Client: A tyrosine on a helix of my target, the bacterial crossover junction endodeoxyribonuclease RusA, sits among the loops of my nanobody.

The target sequence is MKFFVPGDPIPKQSFRYSRTGGYTDPRVKAWQSTVGYYAELANVKPLTGSVKVSLSFLLKDRRRRDLDNLSKAILDSLNGIAYLDDKQVVDLHIVKALSKDPGVVIEIEEAK

The starting nanobody is QVQLVESGGGLVQPGGSLRLSCAASGFTLSDYIVGWFRQDPGKEREFVAALPINGTYPAYADSVKGRFTISRDNAKNTLYLQMNNPKPEDTAVYYCARHIPGYPRIFSVGAYYWGQGTQVTVSS

The two are predicted to dock like this:
């Protein structure tokens, strides 16, 4: 299953590197809710087995946004939507590129 | 305190039009996924329409697509539902709703704060 989420992708910092000691930035929560909205519009259903995930980030500028932090926001947002737990993700492909139309292309499939 | 106050309900003829309003207070409307649900007596609330945070791709239940339009006015912190060509089956109490971030299912009634509702009656 493949779908696009428009909007400026927001990275989710790990607890160790968070300025707030684990407090989740409201912008991250809002971005994650947006991901859930478009996943539901695309009729995404939870998979129960191992999954492969491909994330293509389209960024409007060159500000530092690490791929691992960008992907963390997406993978967390898909818990209970595309899978029950992101531990099911056994194969993860991530790329980023500049684009005038920011967002993320998400592809999720069963791993064989 | 989060408050959602619906208004604009009433009696409308089939094929007419009606606009529902929802004044929001205690939060900024554009920071949340917001929407409209409706309920017949004795039934669960059902999804009607929603706006995402960026406002660009509203979602509609199949039963209202092409007839109802969701919109918001950020300056007035107000959400609207324009109901064109209403049918008798659109008769219901209409609720304004704000999504609770962290709840994954947008079409689930359990993921929202609610207004008091406004009655819409479509008569022949």
């Amino acid at each position: 299953m493949k779908f696009f989420v428009p909007g400026d992708p927001i990275p989710k910092q790990s607890f160790r590197y968070s300025r707030t000691g684990g407090y989740t930035d409201p912008r991250v929560k809002a971005w994650q809710s947006t991901v859930g909205y478009y996943a539901e519009l695309a009729n995404v259903k939870p998979l129960t087995g191992s999954v492969k995930v491909s994330l293509s980030f389209l960024l409007k500028d060159r500000r530092r946004r690490d791929l691992d932090n960008l992907s963390k926001a997406i993978l967390d947002s898909l818990n209970g939507i595309a899978y029950l737990d992101d531990k099911q993700v056994v194969d993860l492909h991530i790329v980023k590129a500049l684009s005038k139309d920011p967002g993320v292309v998400i592809e999720i499939e069963e791993a064989k | 305190q989060v408050q959602l106050v619906e208004s604009g309900g009433g009696l409308v003829q089939p094929g007419g039009s009606l606009r529902l309003s929802c004044a929001a207070s205690g939060f900024t409307l554009s920071d949340y996924i917001v929407g409209w649900f409706r309920q017949d007596p004795g039934k669960e609330r059902e999804f009607v329409a929603a706006l995402p945070i960026n406002g660009t791709y509203p979602a509609y239940a199949d039963s209202v697509k092409g007839r109802f339009t969701i919109s918001r006015d950020n300056a007035k912190n107000t959400l609207y539902l324009q109901m064109n060509n209403p049918k008798p089956e659109d008769t219901a109490v209409y609720y304004c709703a704000r999504h609770i971030p962290g709840y994954p299912r947008i079409f689930s009634v359990g993921a929202y704060y609610w207004g008091q509702g406004t009655q819409v009656t479509v008569s022949s």

Consultant: That is target Tyr37, numbering sequentially along each chain. The nanobody's CDR1 and CDR2 meet it and its helix neighbours, while CDR3 also reaches target Glu40 and Ile81. All structures and binding effects here, however plausible, are computed rather than measured.

Client: Could Pro101→Phe with Phe107→His, both in CDR3, strengthen binding?

Consultant: No, it likely weakens it. Pro101 only grazes target Lys29 and Ser33, while Phe107 rests on Glu40 and makes a backbone hydrogen bond to it. The variant has no reliable pose, so the cause is unclear.

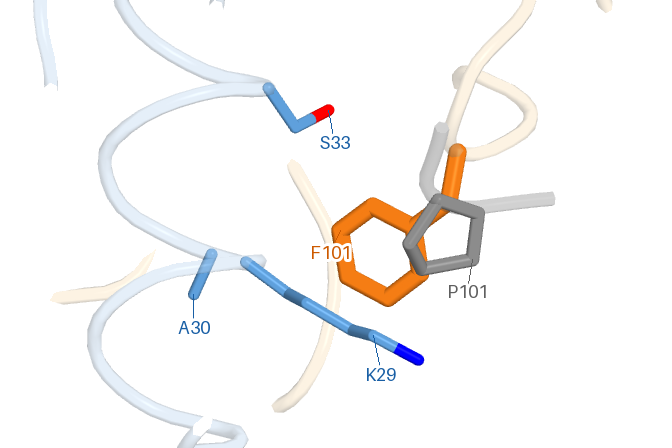
Pro101→Phe near target Lys29, Ala30 and Ser33, with the old side chain gray, the new one orange and target residues blue. These views use one predicted model apiece and draw its polar contacts as dashes; the discussion ignores those that don't recur across predictions.

Client: My colleague thinks Pro104→Tyr with Arg105→Tyr binds more poorly than the starting design. Is that true?

Consultant: Yes, the prediction agrees. In CDR3, Pro104 lies against target Ile81 and Arg105 forms a salt bridge with Glu40. Losing that charge may matter, though the variant's placement is uncertain.

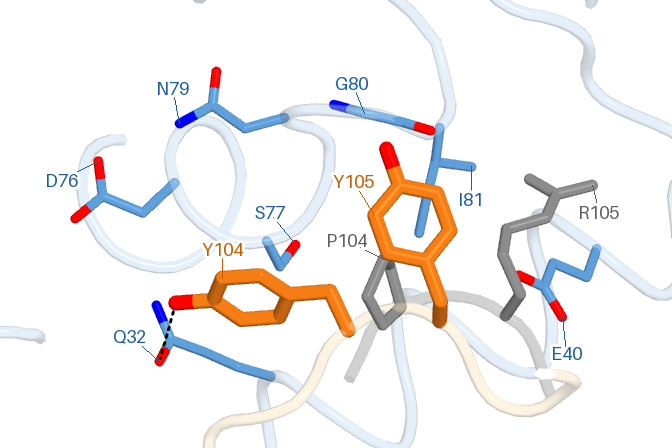
Pro104→Tyr and Arg105→Tyr near target Glu40, Gly80 and Ile81.

Client: What is the expected outcome of Leu51→Tyr with Phe107→Arg?

Consultant: Likely improved binding, making this the best design so far. CDR2 position 51 only brushes target Tyr37 with either side chain. Arg107 packs against Glu40 and takes over the salt bridge from Arg105. That charge pairing is the plausible gain, although neither substitution is tested alone.

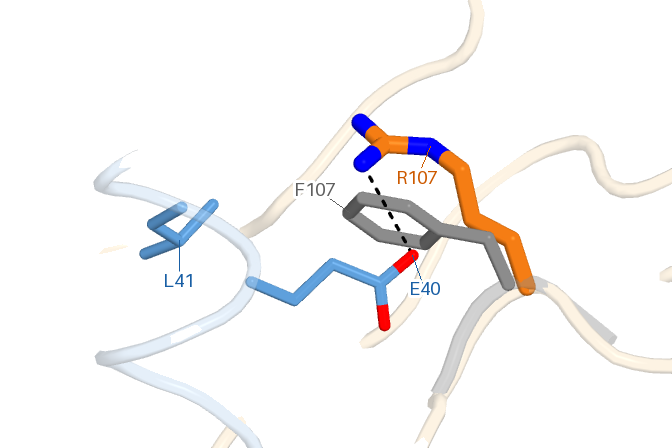
Phe107→Arg beside target Glu40 and Leu41.

Client: Could Asn54→Ser with Arg107→Tyr boost binding further?

Consultant: No, it likely reduces it. In CDR2, Ser54 still hydrogen-bonds to target Tyr38 but lacks the asparagine's packing on Gly7 and Thr34. Tyr107 touches Glu40 but, being neutral, cannot form the salt bridge. Either loss could contribute.

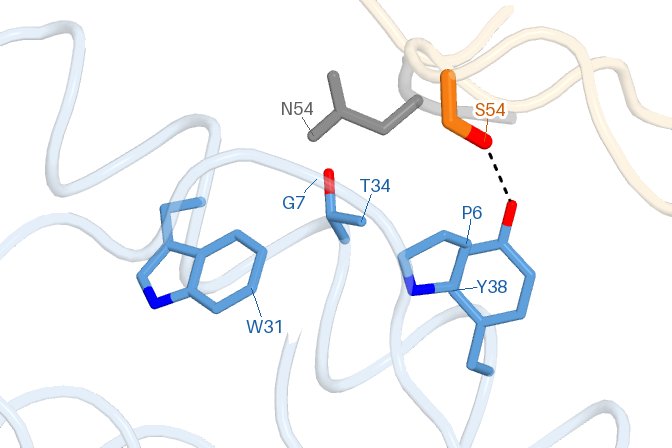
Asn54→Ser near target Gly7, Thr34 and Tyr38.

Client: Is my colleague right that Tyr51→Asn with Gly55→Ser binds more poorly than the best design so far?

Consultant: Yes, far more poorly in the prediction, with no dependable pose. Tyr51 hardly meets target Tyr37, and Gly55 only skims Pro6 and Tyr38. Contacts explain little; these residues may instead support CDR2's shape.

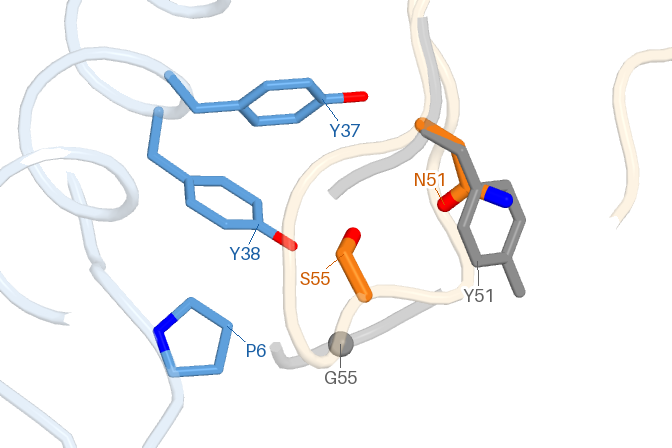
Gly55→Ser and Tyr51→Asn laid onto the earlier design's pose, near target Pro6, Tyr37 and Tyr38.

Client: What do you expect from Ile106→Met with Arg107→Val?

Consultant: Binding is likely much impaired. CDR3's Ile106 packs against target Tyr37 and Glu40, with a backbone hydrogen bond to the latter. Methionine is more flexible, and valine cannot pair with Glu40's charge. Both may matter, but the new pose is unresolved.

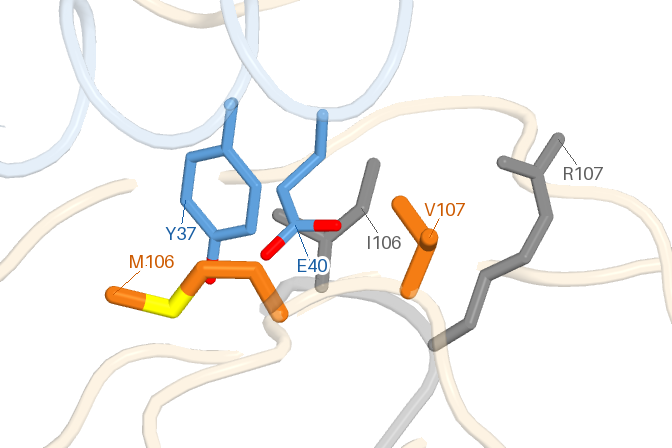
Ile106→Met and Arg107→Val beside target Tyr37 and Glu40.

Client: Could Gly55→Ser with Ile106→Lys improve binding?

Consultant: No, a large drop is predicted, without a trustworthy pose. Lysine might seem suited to target Glu40, but it replaces a branched hydrophobic group lying against Tyr37. Ser55 also appears in an earlier poor variant, so it may share the blame.

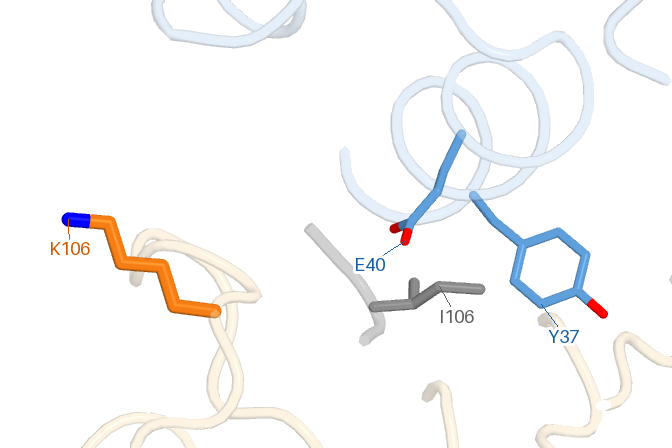
Ile106→Lys laid onto the earlier design's pose, beside target Tyr37 and Glu40.

Client: My colleague expects Asn54→Gln with Gly55→Tyr to bind more poorly. Do you agree?

Consultant: Yes, it is predicted to be far weaker. Asn54 fits against target Gly7 and Thr34 and makes a backbone hydrogen bond to Tyr38. Enlarging both it and the adjacent glycine may crowd the loop, though no clear pose confirms that.

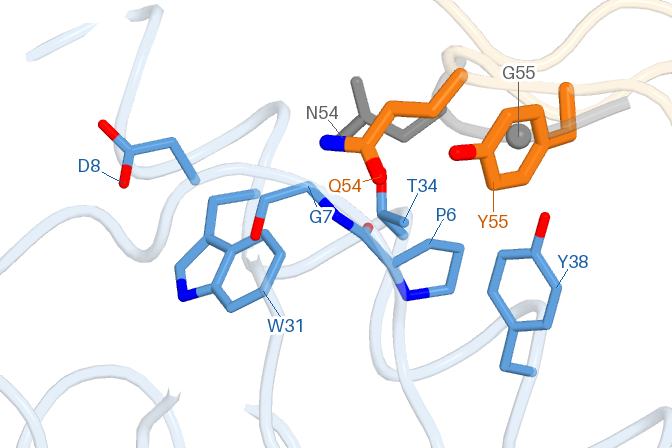
Asn54→Gln and Gly55→Tyr laid onto the earlier design's pose, near target Pro6, Gly7, Thr34 and Tyr38.

Client: Give me the expected outcome of Asn54→Asp with Tyr57→Asn.

Consultant: Likely improved, so both are carried forward. Asp54 hydrogen-bonds to target Tyr38 and packs on it instead of Gly7 and Thr34. Asn57 keeps the backbone bond to Tyr37 and the packing on Tyr38, and adds a hydrogen bond to Tyr38. Short polar groups seem to suit that tyrosine, even though binder Ala59 stops packing on Tyr37.

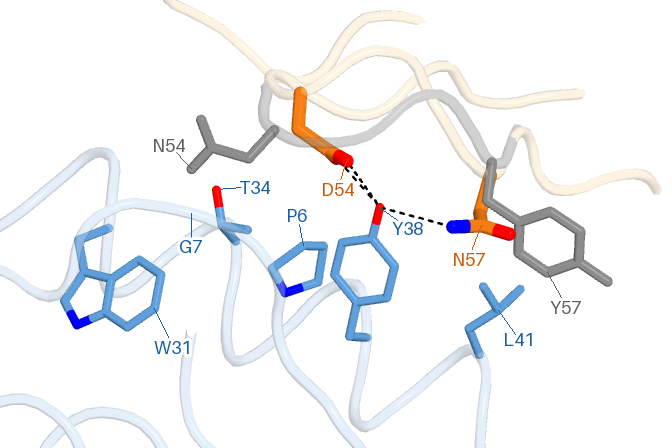
Asn54→Asp and Tyr57→Asn near target Gly7, Thr34 and Tyr38.

Client: Could Pro52→Lys with Asp54→Gln raise affinity?

Consultant: No, it likely lowers it sharply. CDR2's Pro52 sits against target Tyr37, a good partner for a proline ring, and Asp54 bonds to Tyr38. Longer, flexible side chains may disturb both contacts, but the variant cannot be placed reliably.

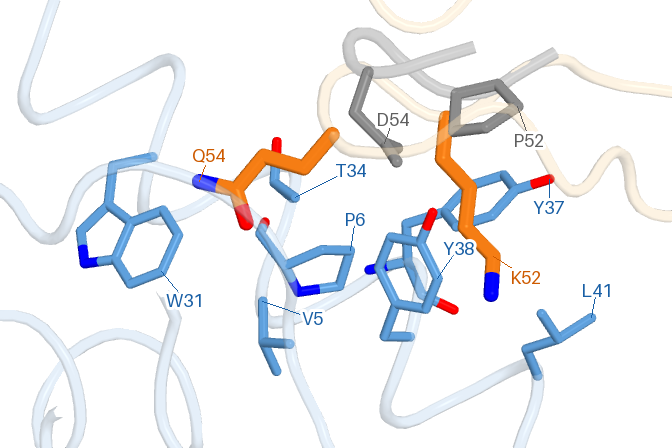
Pro52→Lys and Asp54→Gln laid onto the earlier design's pose, near target Thr34, Tyr37 and Tyr38.

Client: Does Thr56→His with Ala111→Ser bind more poorly, as my colleague suspects?

Consultant: No, it is predicted to bind more strongly and becomes the best design so far. In CDR2, His56 gives up threonine's hydrogen bond to target Tyr38 and only grazes Tyr37 and Tyr38. CDR3 position 111 has no lasting target contact either way. Binder Pro104 gains packing on Gly80, but the contacts do not clearly explain the improvement.

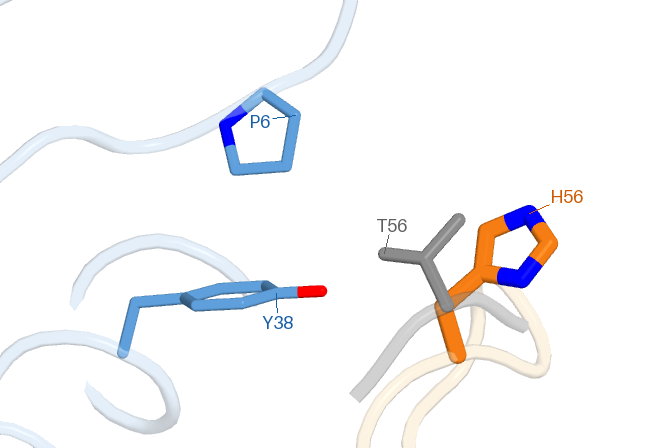
Thr56→His near target Pro6 and Tyr38.

Client: What is the forecast for Asp31→Pro with Ile53→Phe?

Consultant: Likely much weaker binding. CDR1 position 31 stays marginal to target Ala30. Phe53 packs on Thr34, whereas isoleucine lay on Ala30. Binder Ala59 regains packing on Tyr37, but Asp54 loses both its hydrogen bond and its packing with Tyr38, suggesting that CDR2 is displaced.

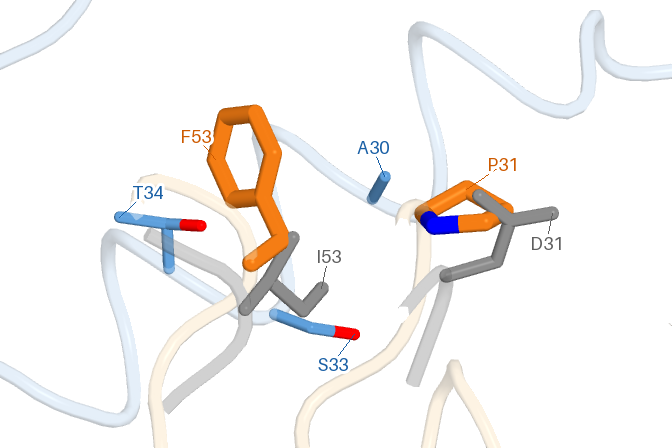
Ile53→Phe and Asp31→Pro near target Ala30, Ser33 and Thr34.

Client: Could Asp54→Leu with Arg107→Tyr tighten binding?

Consultant: No, it likely loosens it. Leu54 cannot replace aspartate's hydrogen bond to target Tyr38 and merely brushes Pro6 and Gly7; Asn57 loses its bond to Tyr38 too. Tyr107 keeps only packing on Glu40, where arginine in the best design so far has a salt bridge and a backbone hydrogen bond.

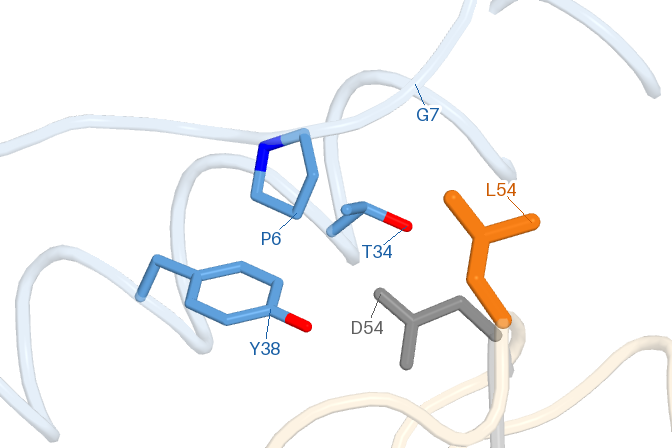
Asp54→Leu near target Pro6, Gly7 and Tyr38.

Client: My colleague says Pro58→Phe with Pro104→Tyr binds more poorly. What is your opinion?

Consultant: The prediction supports your colleague. CDR2 position 58 hardly touches target Tyr37 either way. Pro104 nestles against Gly80 and Ile81, whereas Tyr104 finds no stable contact. That target loop may suit a compact ring, though removing either proline could also loosen the binder's loops.

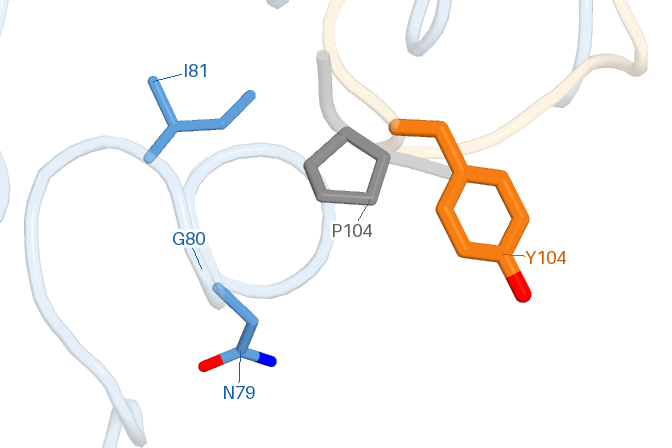
Pro104→Tyr near target Asn79, Gly80 and Ile81.

Client: What outcome do you expect for Ile33→Met with Pro52→Ile?

Consultant: Likely severely impaired binding. CDR1's Ile33 packs against target Ser33 and Tyr37, and Pro52 also meets Tyr37. The replacements remain hydrophobic, so shape may matter here, but no credible pose emerges to show how.

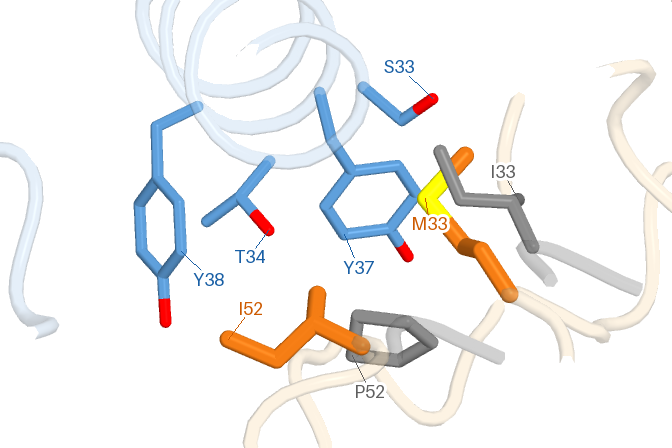
Ile33→Met and Pro52→Ile near target Ser33, Tyr37 and Tyr38.

Client: Could Ala50→Asp with His99→Phe enhance binding?

Consultant: No, it likely reduces it greatly, and the pose is uncertain. CDR2's Ala50 now only skims target Tyr37, and CDR3's His99 has no persistent target contact. A charge beside the aromatic ring or altered packing within the nanobody could be responsible.

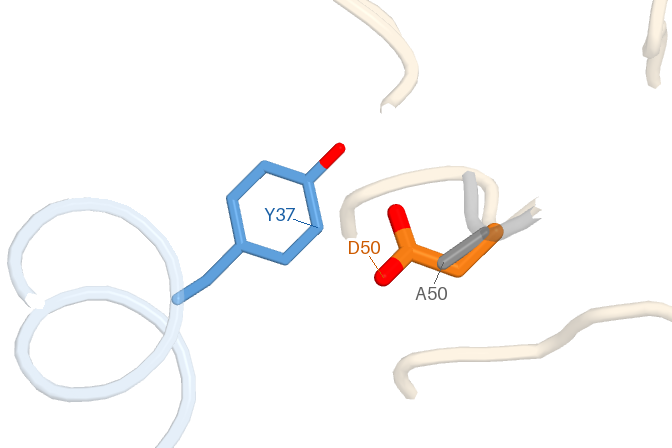
Ala50→Asp laid onto the earlier design's pose, beside target Tyr37.

Client: Is Asp54→Leu with Asn57→Tyr a poorer binder, as my colleague believes?

Consultant: Yes, it is predicted to be weaker. Tyr57 retains the backbone bond to target Tyr37 and packing on Tyr38, but both positions lose their hydrogen bonds to Tyr38, with Leu54 only skirting Pro6 and Gly7. Binder His56 gains packing on Pro6, while Pro104 loses Gly80. This again suggests that Tyr38 favors polar partners.

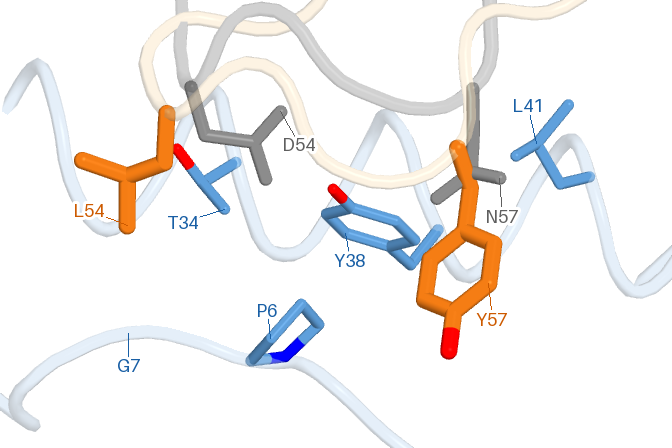
Asn57→Tyr and Asp54→Leu near target Pro6, Gly7 and Tyr38.

Client: What is the expected result of Pro104→Ser with Arg107→Asn?

Consultant: Likely impaired binding. Ser104 only grazes target Glu40 and Ile81, giving up proline's packing on Gly80 and Ile81. Asn107, shorter and uncharged, scarcely reaches Glu40, and both the salt bridge and the backbone bond disappear.

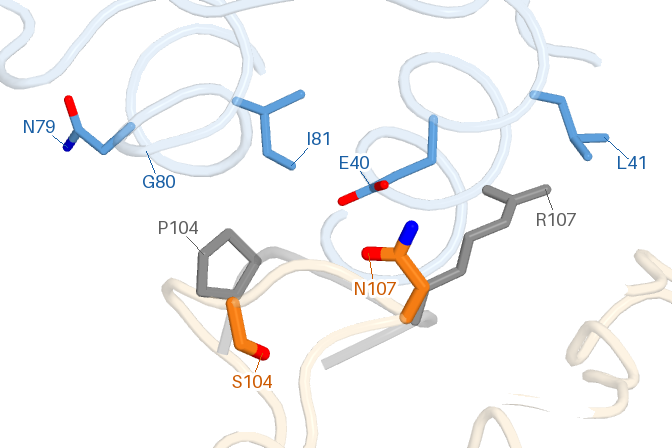
Pro104→Ser and Arg107→Asn near target Glu40, Gly80 and Ile81.

Client: Which design comes out best overall?

Consultant: The one combining Leu51→Tyr, Asn54→Asp, Thr56→His, Tyr57→Asn, Phe107→Arg and Ala111→Ser. It is predicted to bind far better than the start, with moderate confidence in the modelled interface.

Its sequence is QVQLVESGGGLVQPGGSLRLSCAASGFTLSDYIVGWFRQDPGKEREFVAAYPIDGHNPAYADSVKGRFTISRDNAKNTLYLQMNNPKPEDTAVYYCARHIPGYPRIRSVGSYYWGQGTQVTVSS

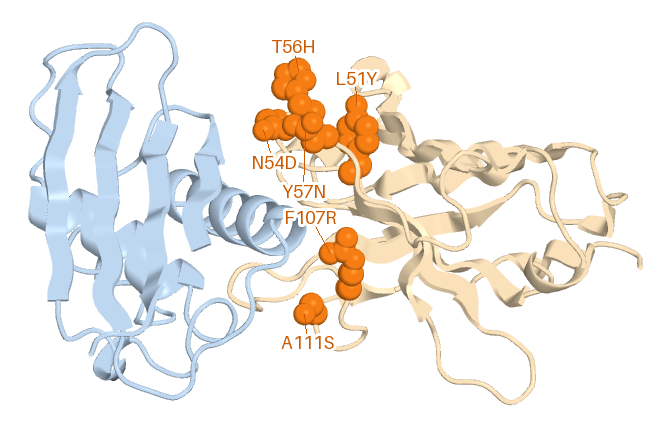
The whole final complex, with the target pale blue, the binder pale orange and side chains that differ from the start as orange spheres.

Client: So what does this target want from a binder?

Consultant: The predictions favor compact nonpolar side chains around target Tyr37, namely binder Ile33, Pro52 and Ile106, backed by backbone hydrogen bonds involving positions 57 and 59. For target Tyr38 they favor short hydrogen-bonding partners, Asp54 and Asn57. For Glu40 they favor a positive charge, supplied by Arg107, with Arg105 and Ile106 packing alongside. Binder Ile53 covers target Ala30, and Pro104 fits against Gly80 and Ile81.

They disfavor variants that put leucine or glutamine at binder position 54, enlarge Ile53, replace Gly55 or Pro104, remove Arg107's charge, or place charged groups against target Tyr37. Because the substitutions all come in pairs, each single-position preference remains an inference.